Substitutions in a minibinder against a DUF4440 domain-containing protein

A phenylalanine on a strand, just past a proline-glycine loop, is the landmark of this site on the DUF4440 domain-containing protein from Actinomycetes. The site also takes in neighbouring strands and a helix rich in charged side chains.

The target sequence was: MTEQMESVDLALEAGQLPGVFARAYNSGSSTAVERLFDQEAIFIAEPGFALSGTELSRSVEETVAKGVPLTATPRHTYVTGDIALLIVDWAMDGTGRDGTPVKVHGTSTDVARRGPDGVWRYLIDSPNGTA

The starting minibinder, of 89 residues, was: MRELTPEQRRRLRETFRRAAKSLTPEQRRQLRRHVREMGRAEARRMRRTGRATPKANRIRAEMSNLAGLNPFFLDFTAPYLADYAYLFQ

In silico complex, binder last:
């Protein structure tokens, strides 16, 4: 019996990026999630708490490892050229790998950029930017 | 893991004070106890290694669930939590 090869899950349109991110996150692959960030990306945990480079990668690895299911529902997508503004309602609702229940939600305000390869990636990820 | 700047420390204190006000006295006592059980040695180890422990992950989930704190903020601040248990008096 032949298993079908999985396609690479990347966003060729800006509006696809939140869904691609949630699937990569829920797959448990920090590498798949890290691929969705622009090389110059910053992650805004809160005002004054920005991560980039190695710190961002480490944060992704730790968050993915917790294994709490994520949903991400695009609210608005605004595109101009190779830049998009994304408003996304997200929730983490479930039990992590350590058995701890989590139920939280928020609304992100994100900037995405289309690279020379035609793929959209997060440039500024601000998960509670409407708080 | 780098040291928090004075501004980051101020914002962390303000955030945790607001969270504490939204909790019942029993919830504050429970969170304070759990943060203290983690201890300063474990917090220093997390700052040195950059890796959260299972105990820290449980405490962060508890804080998010009870106090509504931003989980991404809590992930960033986990290595420093033991120093701030007093705010949940």

All structures and outcomes here came from computation, and none was measured by experiment. Each mutant was made from the current lead, the best binder up to that point.

The substitution p.Ala19Lys, applied to the starting design, yielded a binder predicted to be tighter, and became the current lead. The starting design could not be placed reliably on the target, whereas the mutant settled with Lys19, in helix 1, forming a salt bridge to target Glu46. Alanine cannot pair with a carboxylate, so the added charge plausibly helped fix the orientation.

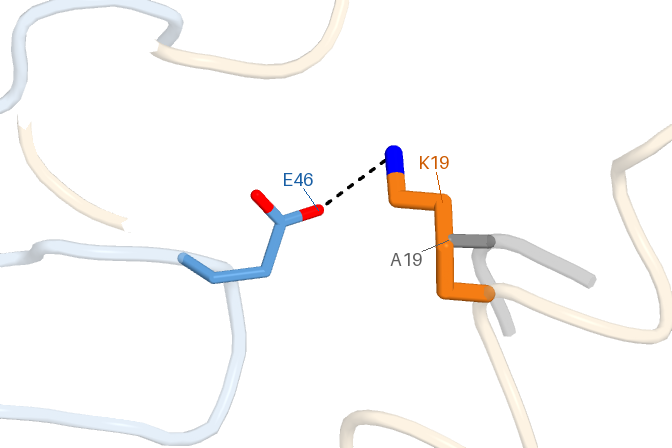
The p.Ala19Lys site beside target Glu46, with the old binder laid onto the new pose, the old side chain gray, the new one orange and the target blue. The close-ups each come from a single predicted structure, whose polar contacts are dashed; the description keeps to bonds found in a majority of the models.

With p.Arg51Lys/p.Asp75Lys, the modelled hold on the target loosened. Arg51, in a binder loop, had no stable partner, but Asp75 in helix 4 had hydrogen-bonded to target Thr63 and formed a salt bridge with target Lys66. The mutant had no dependable pose. Setting one lysine against another was the likelier cause, although the substitutions were not tested apart.

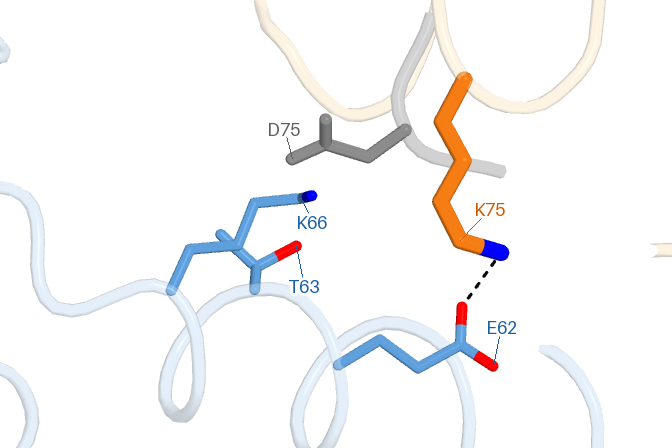
The p.Asp75Lys site with target Glu62, Thr63 and Lys66.

When p.Arg60Pro/p.Asp75Glu was applied, predicted binding went down. Binder Arg60, in helix 3, had formed a salt bridge with target Glu62 while lying near the like charge of target Lys66. Proline removes that charge and tends to break helices, and glutamate at 75 keeps the acid but extends its reach. Either could explain why no clear binding mode remained.

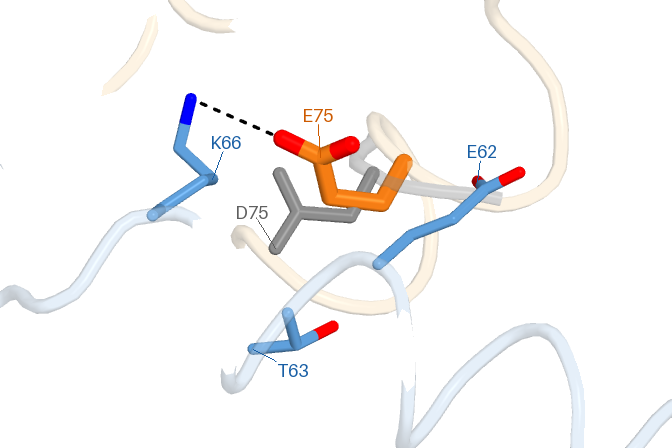
The p.Asp75Glu site with target Glu62, Thr63 and Lys66.

The p.Asn65Trp/p.Phe76Tyr/p.Thr77Tyr substitutions reduced the expected affinity. In helix 4, binder Phe76 had rested on target Phe49 and Leu51, and Thr77 on the same phenylalanine, while Asn65 in helix 3 grazed target Lys103 and Val104. Every replacement was larger, so crowding may be why the mutant could not be placed with confidence.

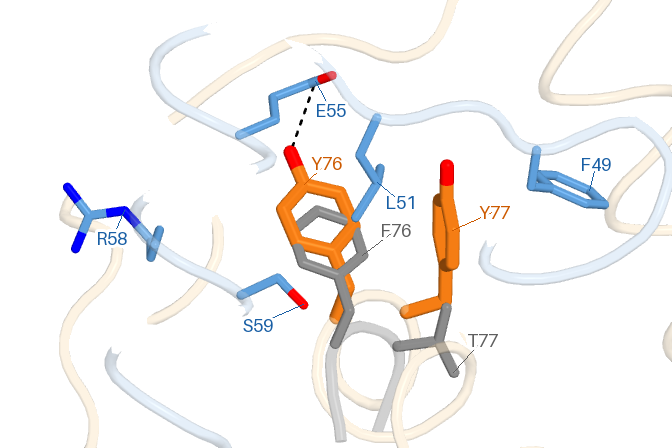
The p.Phe76Tyr/p.Thr77Tyr sites with target Phe49, Leu51, Glu55, Arg58 and Ser59.

Due to p.Gln8Arg/p.Arg13Glu/p.Thr15Val/p.Ala52Pro, the computed interaction was reinforced, and this mutant became the current lead. In helix 1, Gln8 had hydrogen-bonded to target Glu55. Arg8 made a salt bridge there instead, lay against target Phe49 and hydrogen-bonded to the backbone of target Ala50. Binder Val15 packed against target Glu46 as threonine had, and positions 13 and 52 made no lasting contact. Elsewhere, binder Phe76 reached target Glu55, and binder Arg60 was no longer close to target Lys66. The long, cationic Arg8 offered the readiest explanation, though it was not isolated.

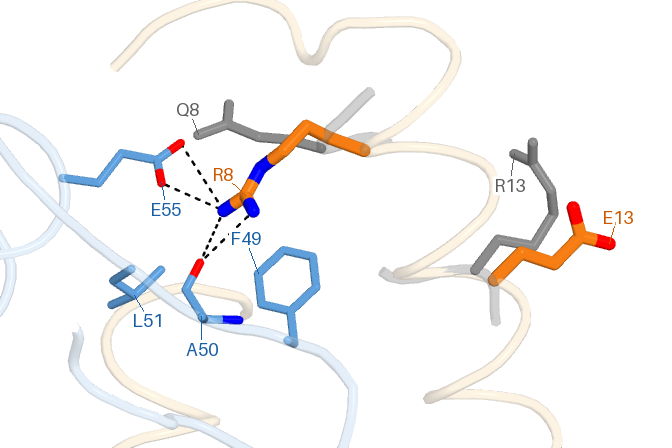
The p.Gln8Arg/p.Arg13Glu sites with target Phe49, Ala50, Leu51 and Glu55.

For p.Arg18Asn/p.Glu62Val, the prediction was a probable impairment. Arg18 in helix 1 had hydrogen-bonded to the backbone of target Pro47, and the binder's own Glu62, in helix 3, had only brushed target Thr100. The pose became uncertain, perhaps because asparagine was too short to reach that backbone, or because valine suited the helix poorly.

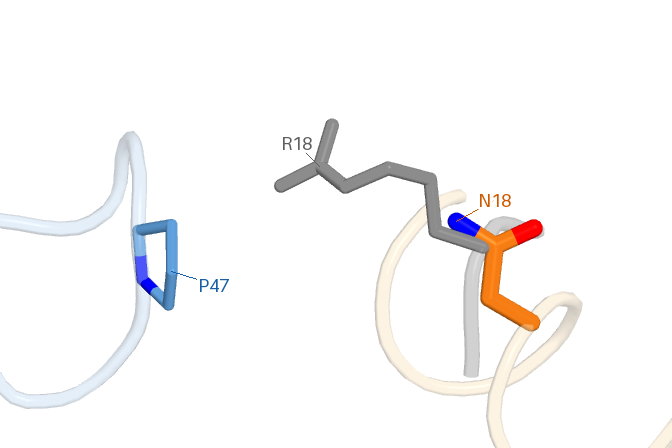
The p.Arg18Asn site with target Pro47.

Applied to the current lead, p.Met38Phe yielded a binder predicted to be looser. Neither side chain at this helix 2 position touched the target consistently, so the contacts did not explain the loss.

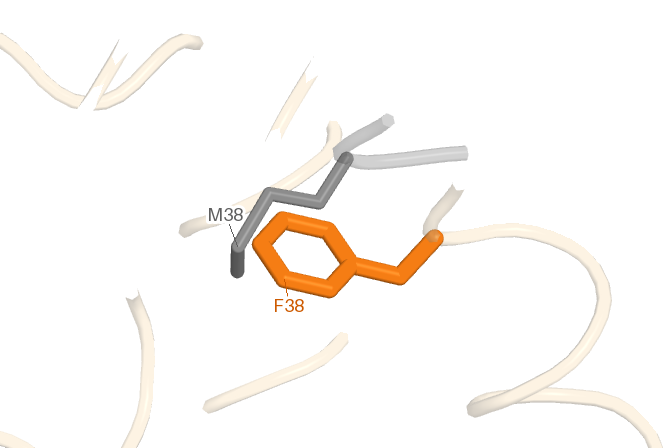
The p.Met38Phe site, with no target residue near enough to draw.

With p.Arg11Ala/p.Asp75Gln, the modelled hold was essentially unchanged, and the current lead was kept. Ala11 in helix 1 still met target Phe49, as arginine had. Binder Gln75 gave up target Thr63 and Lys66 but packed against and hydrogen-bonded to target Glu62, suggesting that a neutral amide could find a compensating partner. Nearby, binder Leu69 and Asn70 engaged target Glu46, while binder Phe72 left target Trp90 and Pro127.

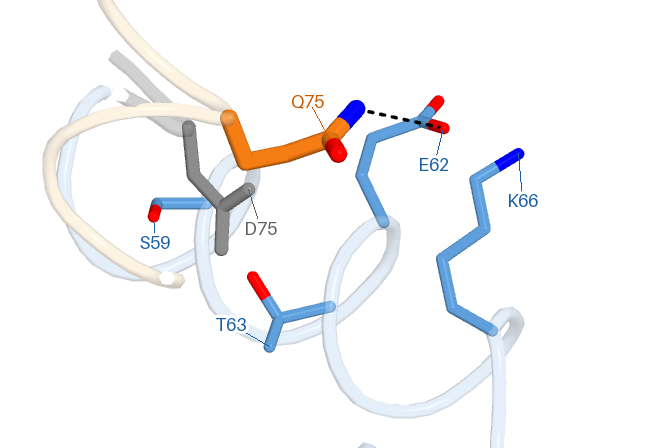
The p.Asp75Gln site with target Ser59, Glu62, Thr63 and Lys66.

When p.Pro54Asp/p.Arg60Glu/p.Phe73Ser/p.Phe76Val was applied, predicted binding fell sharply. Binder Phe73 had covered target Ala45 and Glu46, and binder Phe76 had covered target Phe49, Leu51 and Glu55. Besides removing those rings, the mutant put acids at position 60, formerly paired with target Glu62, and position 54, close to target Asp98. Lost packing and charge repulsion could each have contributed, and no reliable pose survived.

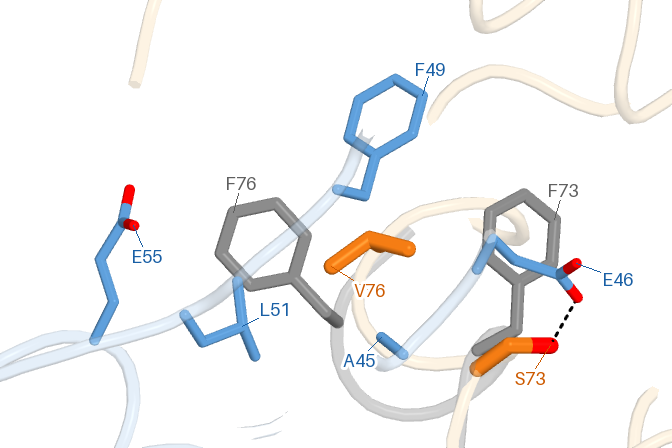
The p.Phe73Ser/p.Phe76Val sites with target Ala45, Glu46, Phe49, Leu51 and Glu55.

The p.Gln30Glu/p.Ser64Ala/p.Phe76Ala substitutions enhanced the expected affinity and were carried forward. Binder Ala76 retained only target Leu51, Ala64 in helix 3 skimmed target Val104, and position 30 in helix 2 stayed out of contact. Binder Leu69, Asn70 and Phe72 rearranged as they had in the neutral p.Arg11Ala/p.Asp75Gln mutant, so that shift alone hardly explained the gain. The ring at 76 was evidently dispensable, and alanine's preference for helices may have helped.

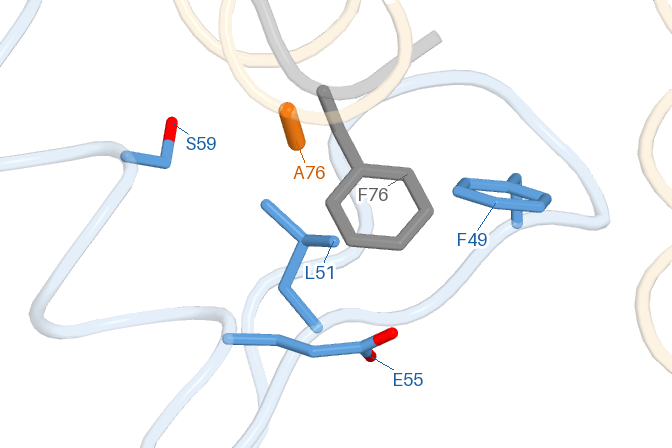
The p.Phe76Ala site with target Phe49, Leu51, Glu55 and Ser59.

Due to p.Asn57Gln, the computed interaction was severely undermined. Asn57 in helix 3 had leaned on target Lys66, whereas glutamine merely grazed target Asp98. Farther off, binder Leu69 and Asn70 lost target Glu46, and binder Phe72 lost target Tyr25. The substitution added only a methylene, which suggested that side-chain length here mattered to the seating of the wider interface.

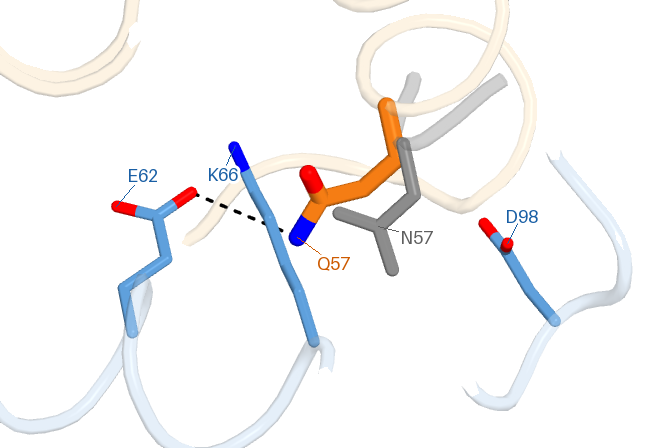
The p.Asn57Gln site with target Glu62, Lys66 and Asp98.

For p.Leu31Met/p.Ala41Glu, the prediction was a probable improvement, and the mutant became the current lead. Neither helix 2 position contacted the target steadily before or after, but Arg45 in the same helix gained a salt bridge to target Glu62. The benefit may have been indirect, through the positioning of that helix, and could not be assigned to either substitution.

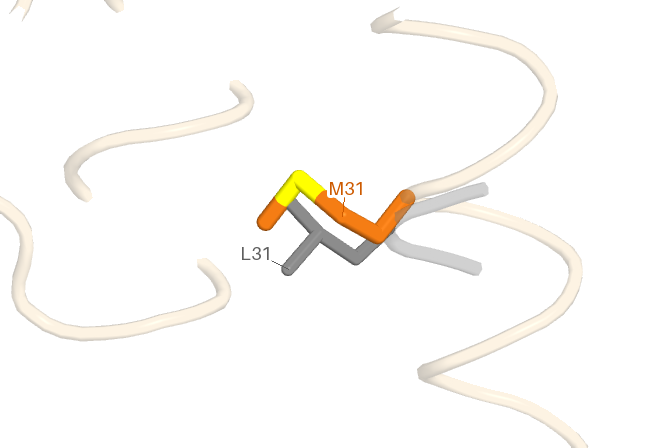
The p.Leu31Met site, with no target residue near enough to draw.

Applied to this binder, p.Arg11Ser yielded one predicted to be about equivalent, and was not kept. Binder Arg11 had by now been lying against target Gly48, and serine hydrogen-bonded to that residue's backbone instead. Binder Phe72 gained target Met92, while binder Asp75 lost its bond to the backbone of target Thr63. As with alanine earlier, position 11 seemed to need neither length nor charge.

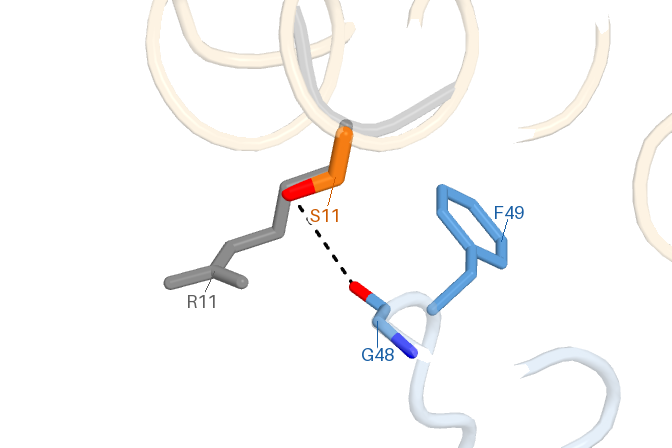
The p.Arg11Ser site with target Gly48 and Phe49.

With p.Arg8Gln/p.Glu30Arg/p.Glu41Ala/p.Phe73Arg, the modelled hold loosened greatly. Binder Arg8 had tied helix 1 to target Phe49, Ala50 and Glu55, and binder Phe73 had lain across target Ala45, Glu46 and Phe49. Positions 30 and 41 had no regular partners. The mutant lacked a convincing pose, plausibly because it gave up the salt bridge at 8 while forcing a charge into a place that suited a nonpolar ring.

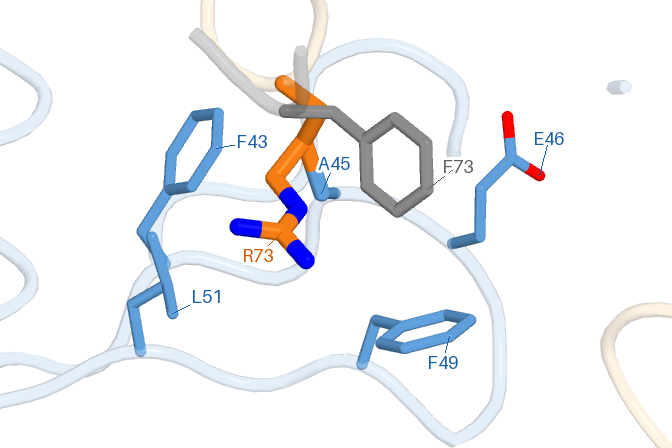
The p.Phe73Arg site with target Phe43, Ala45, Glu46, Phe49 and Leu51.

When p.Arg60Ile/p.Phe72Glu/p.Phe73Glu was applied, predicted binding dropped steeply. Phe72 in helix 4 had nestled among target Tyr25, Phe43, Val60 and Thr63, with its backbone hydrogen-bonded to target Ser59. A carboxylate would be costly to bury there, and another at 73 would face target Glu46. Isoleucine at 60 also could not pair with target Glu62. Any of these might account for the loss of a defined pose.

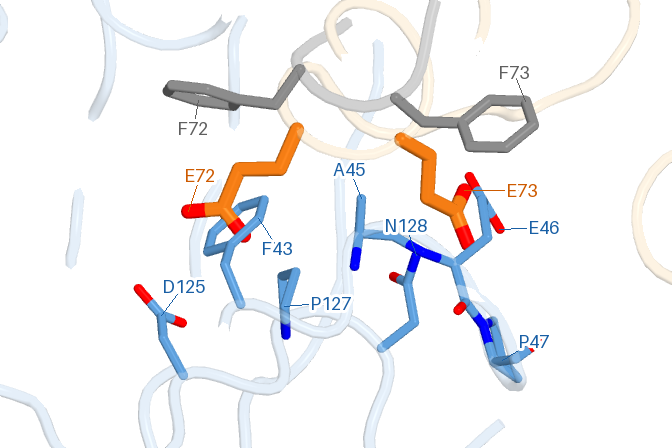
The p.Phe72Glu/p.Phe73Glu sites, with the mutant laid onto the earlier design's pose, near target Phe43, Ala45, Glu46 and Pro127.

The p.Arg11Tyr/p.Arg18His/p.Ala61Lys substitutions greatly reduced the expected affinity. Binder Arg11 and Arg18 had met the target loop at Gly48 and Pro47 respectively, and Ala61 in helix 3 had sat against target Thr100. Histidine may have fallen short of the loop backbone, while lysine or the rigid tyrosine ring may not have fitted. Without a trustworthy pose, these possibilities remained open.

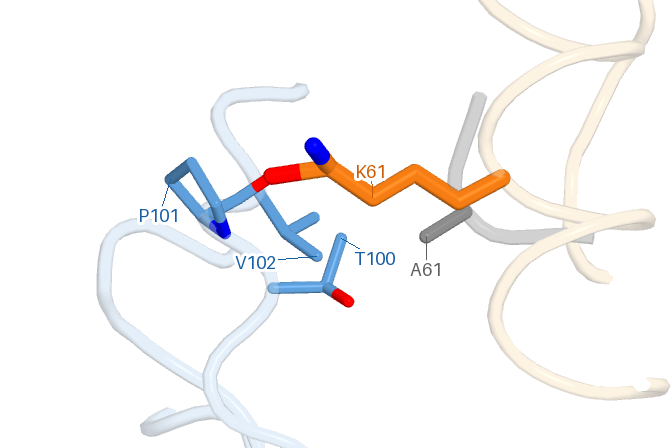
The p.Ala61Lys site with target Thr100, Pro101 and Val102.

Due to p.Leu12Ala/p.Asp75Gln, the computed interaction was badly undermined. Ala12 in helix 1 still touched target Phe49, but had less nonpolar surface to offer than leucine. Binder Gln75 hydrogen-bonded to target Glu62 and Lys66, giving up the aspartate's salt bridge and its bonds to target Thr63. Binder Arg45 and Arg60 also lost their salt bridges to target Glu62. The earlier tolerance of Gln75 cast suspicion on Ala12, although the surrounding binder had changed since then.

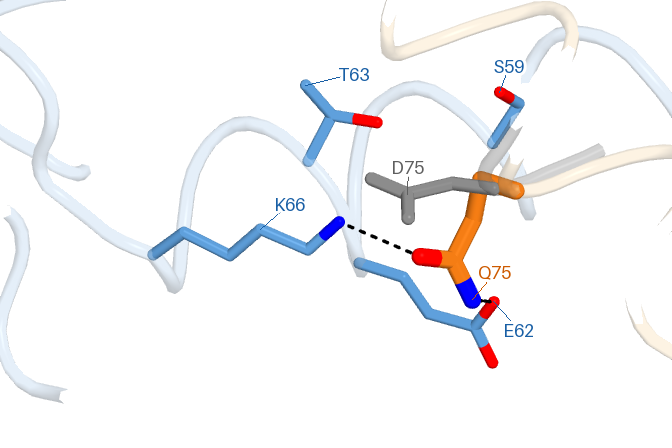
The p.Asp75Gln site with target Ser59, Glu62, Thr63 and Lys66.

For p.Arg18Gln/p.Asp75Ile/p.Ala76Val, the prediction was a probable impairment, and a large one. Binder Gln18 no longer reached target Pro47. Binder Ile75 lay against target Glu62 and Thr63, but its side chain could form neither hydrogen bonds nor a salt bridge. Binder Val76 added contact with target Glu55, while binder Pro71 and Phe72 lost target Val104 and Tyr25 respectively. The new packing apparently did not repay these losses.

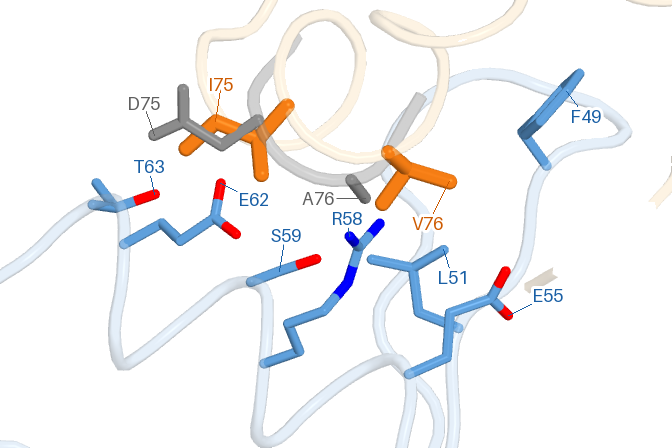
The p.Asp75Ile/p.Ala76Val sites with target Phe49, Leu51, Glu55, Glu62 and Thr63.

The best design overall was the one reached with p.Leu31Met/p.Ala41Glu, which also carried p.Ala19Lys, p.Gln8Arg/p.Arg13Glu/p.Thr15Val/p.Ala52Pro and p.Gln30Glu/p.Ser64Ala/p.Phe76Ala. It was predicted to be far better than the start, and its interface was modelled with confidence.

Its sequence was: MRELTPERRRRLEEVFRRKAKSLTPEQRREMRRHVREMGREEARRMRRTGRPTPKANRIRAEMANLAGLNPFFLDATAPYLADYAYLFQ

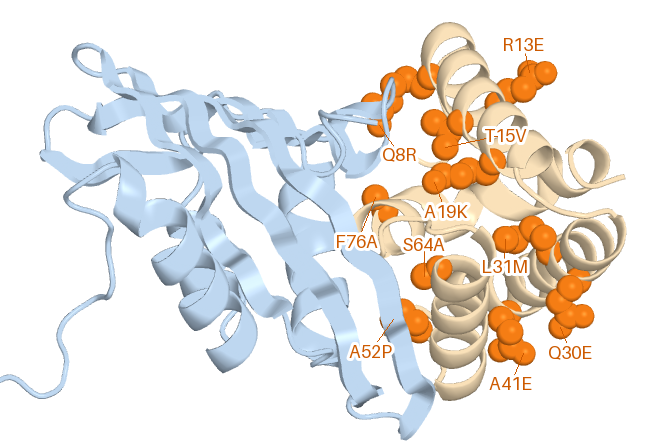
The whole final complex, with the target pale blue, the binder pale orange and side chains that differ from the start as orange spheres.

The predictions favored a nonpolar core on binder helix 4, with Phe72 against target Tyr25, Phe43 and Val60, and Phe73 against target Ala45, Glu46 and Phe49. Alanine sufficed at 76. In helix 1, they favored arginine at 8 for target Glu55, leucine at 12 for target Phe49 and arginine at 18 for the backbone of target Pro47, while position 11 tolerated small residues. Lys19 gave the binder its first defined pose, although its salt bridge was absent from the final interface. Along the target helix, they favored complementary charges, with binder Arg45 and Arg60 facing target Glu62, and binder Asp75 facing target Thr63 and Lys66. The short amide of binder Asn57 fitted between target Lys66 and Asp98.

The predictions argued against lengthening binder Asn57 or putting phenylalanine at 38, each of which was tested alone. With less certainty, because the substitutions came in groups, they also argued against polar or charged residues at 72 and 73, a basic or nonpolar residue at 75, the loss of arginine at 18 or 60, and added bulk at 61, 65 or 77.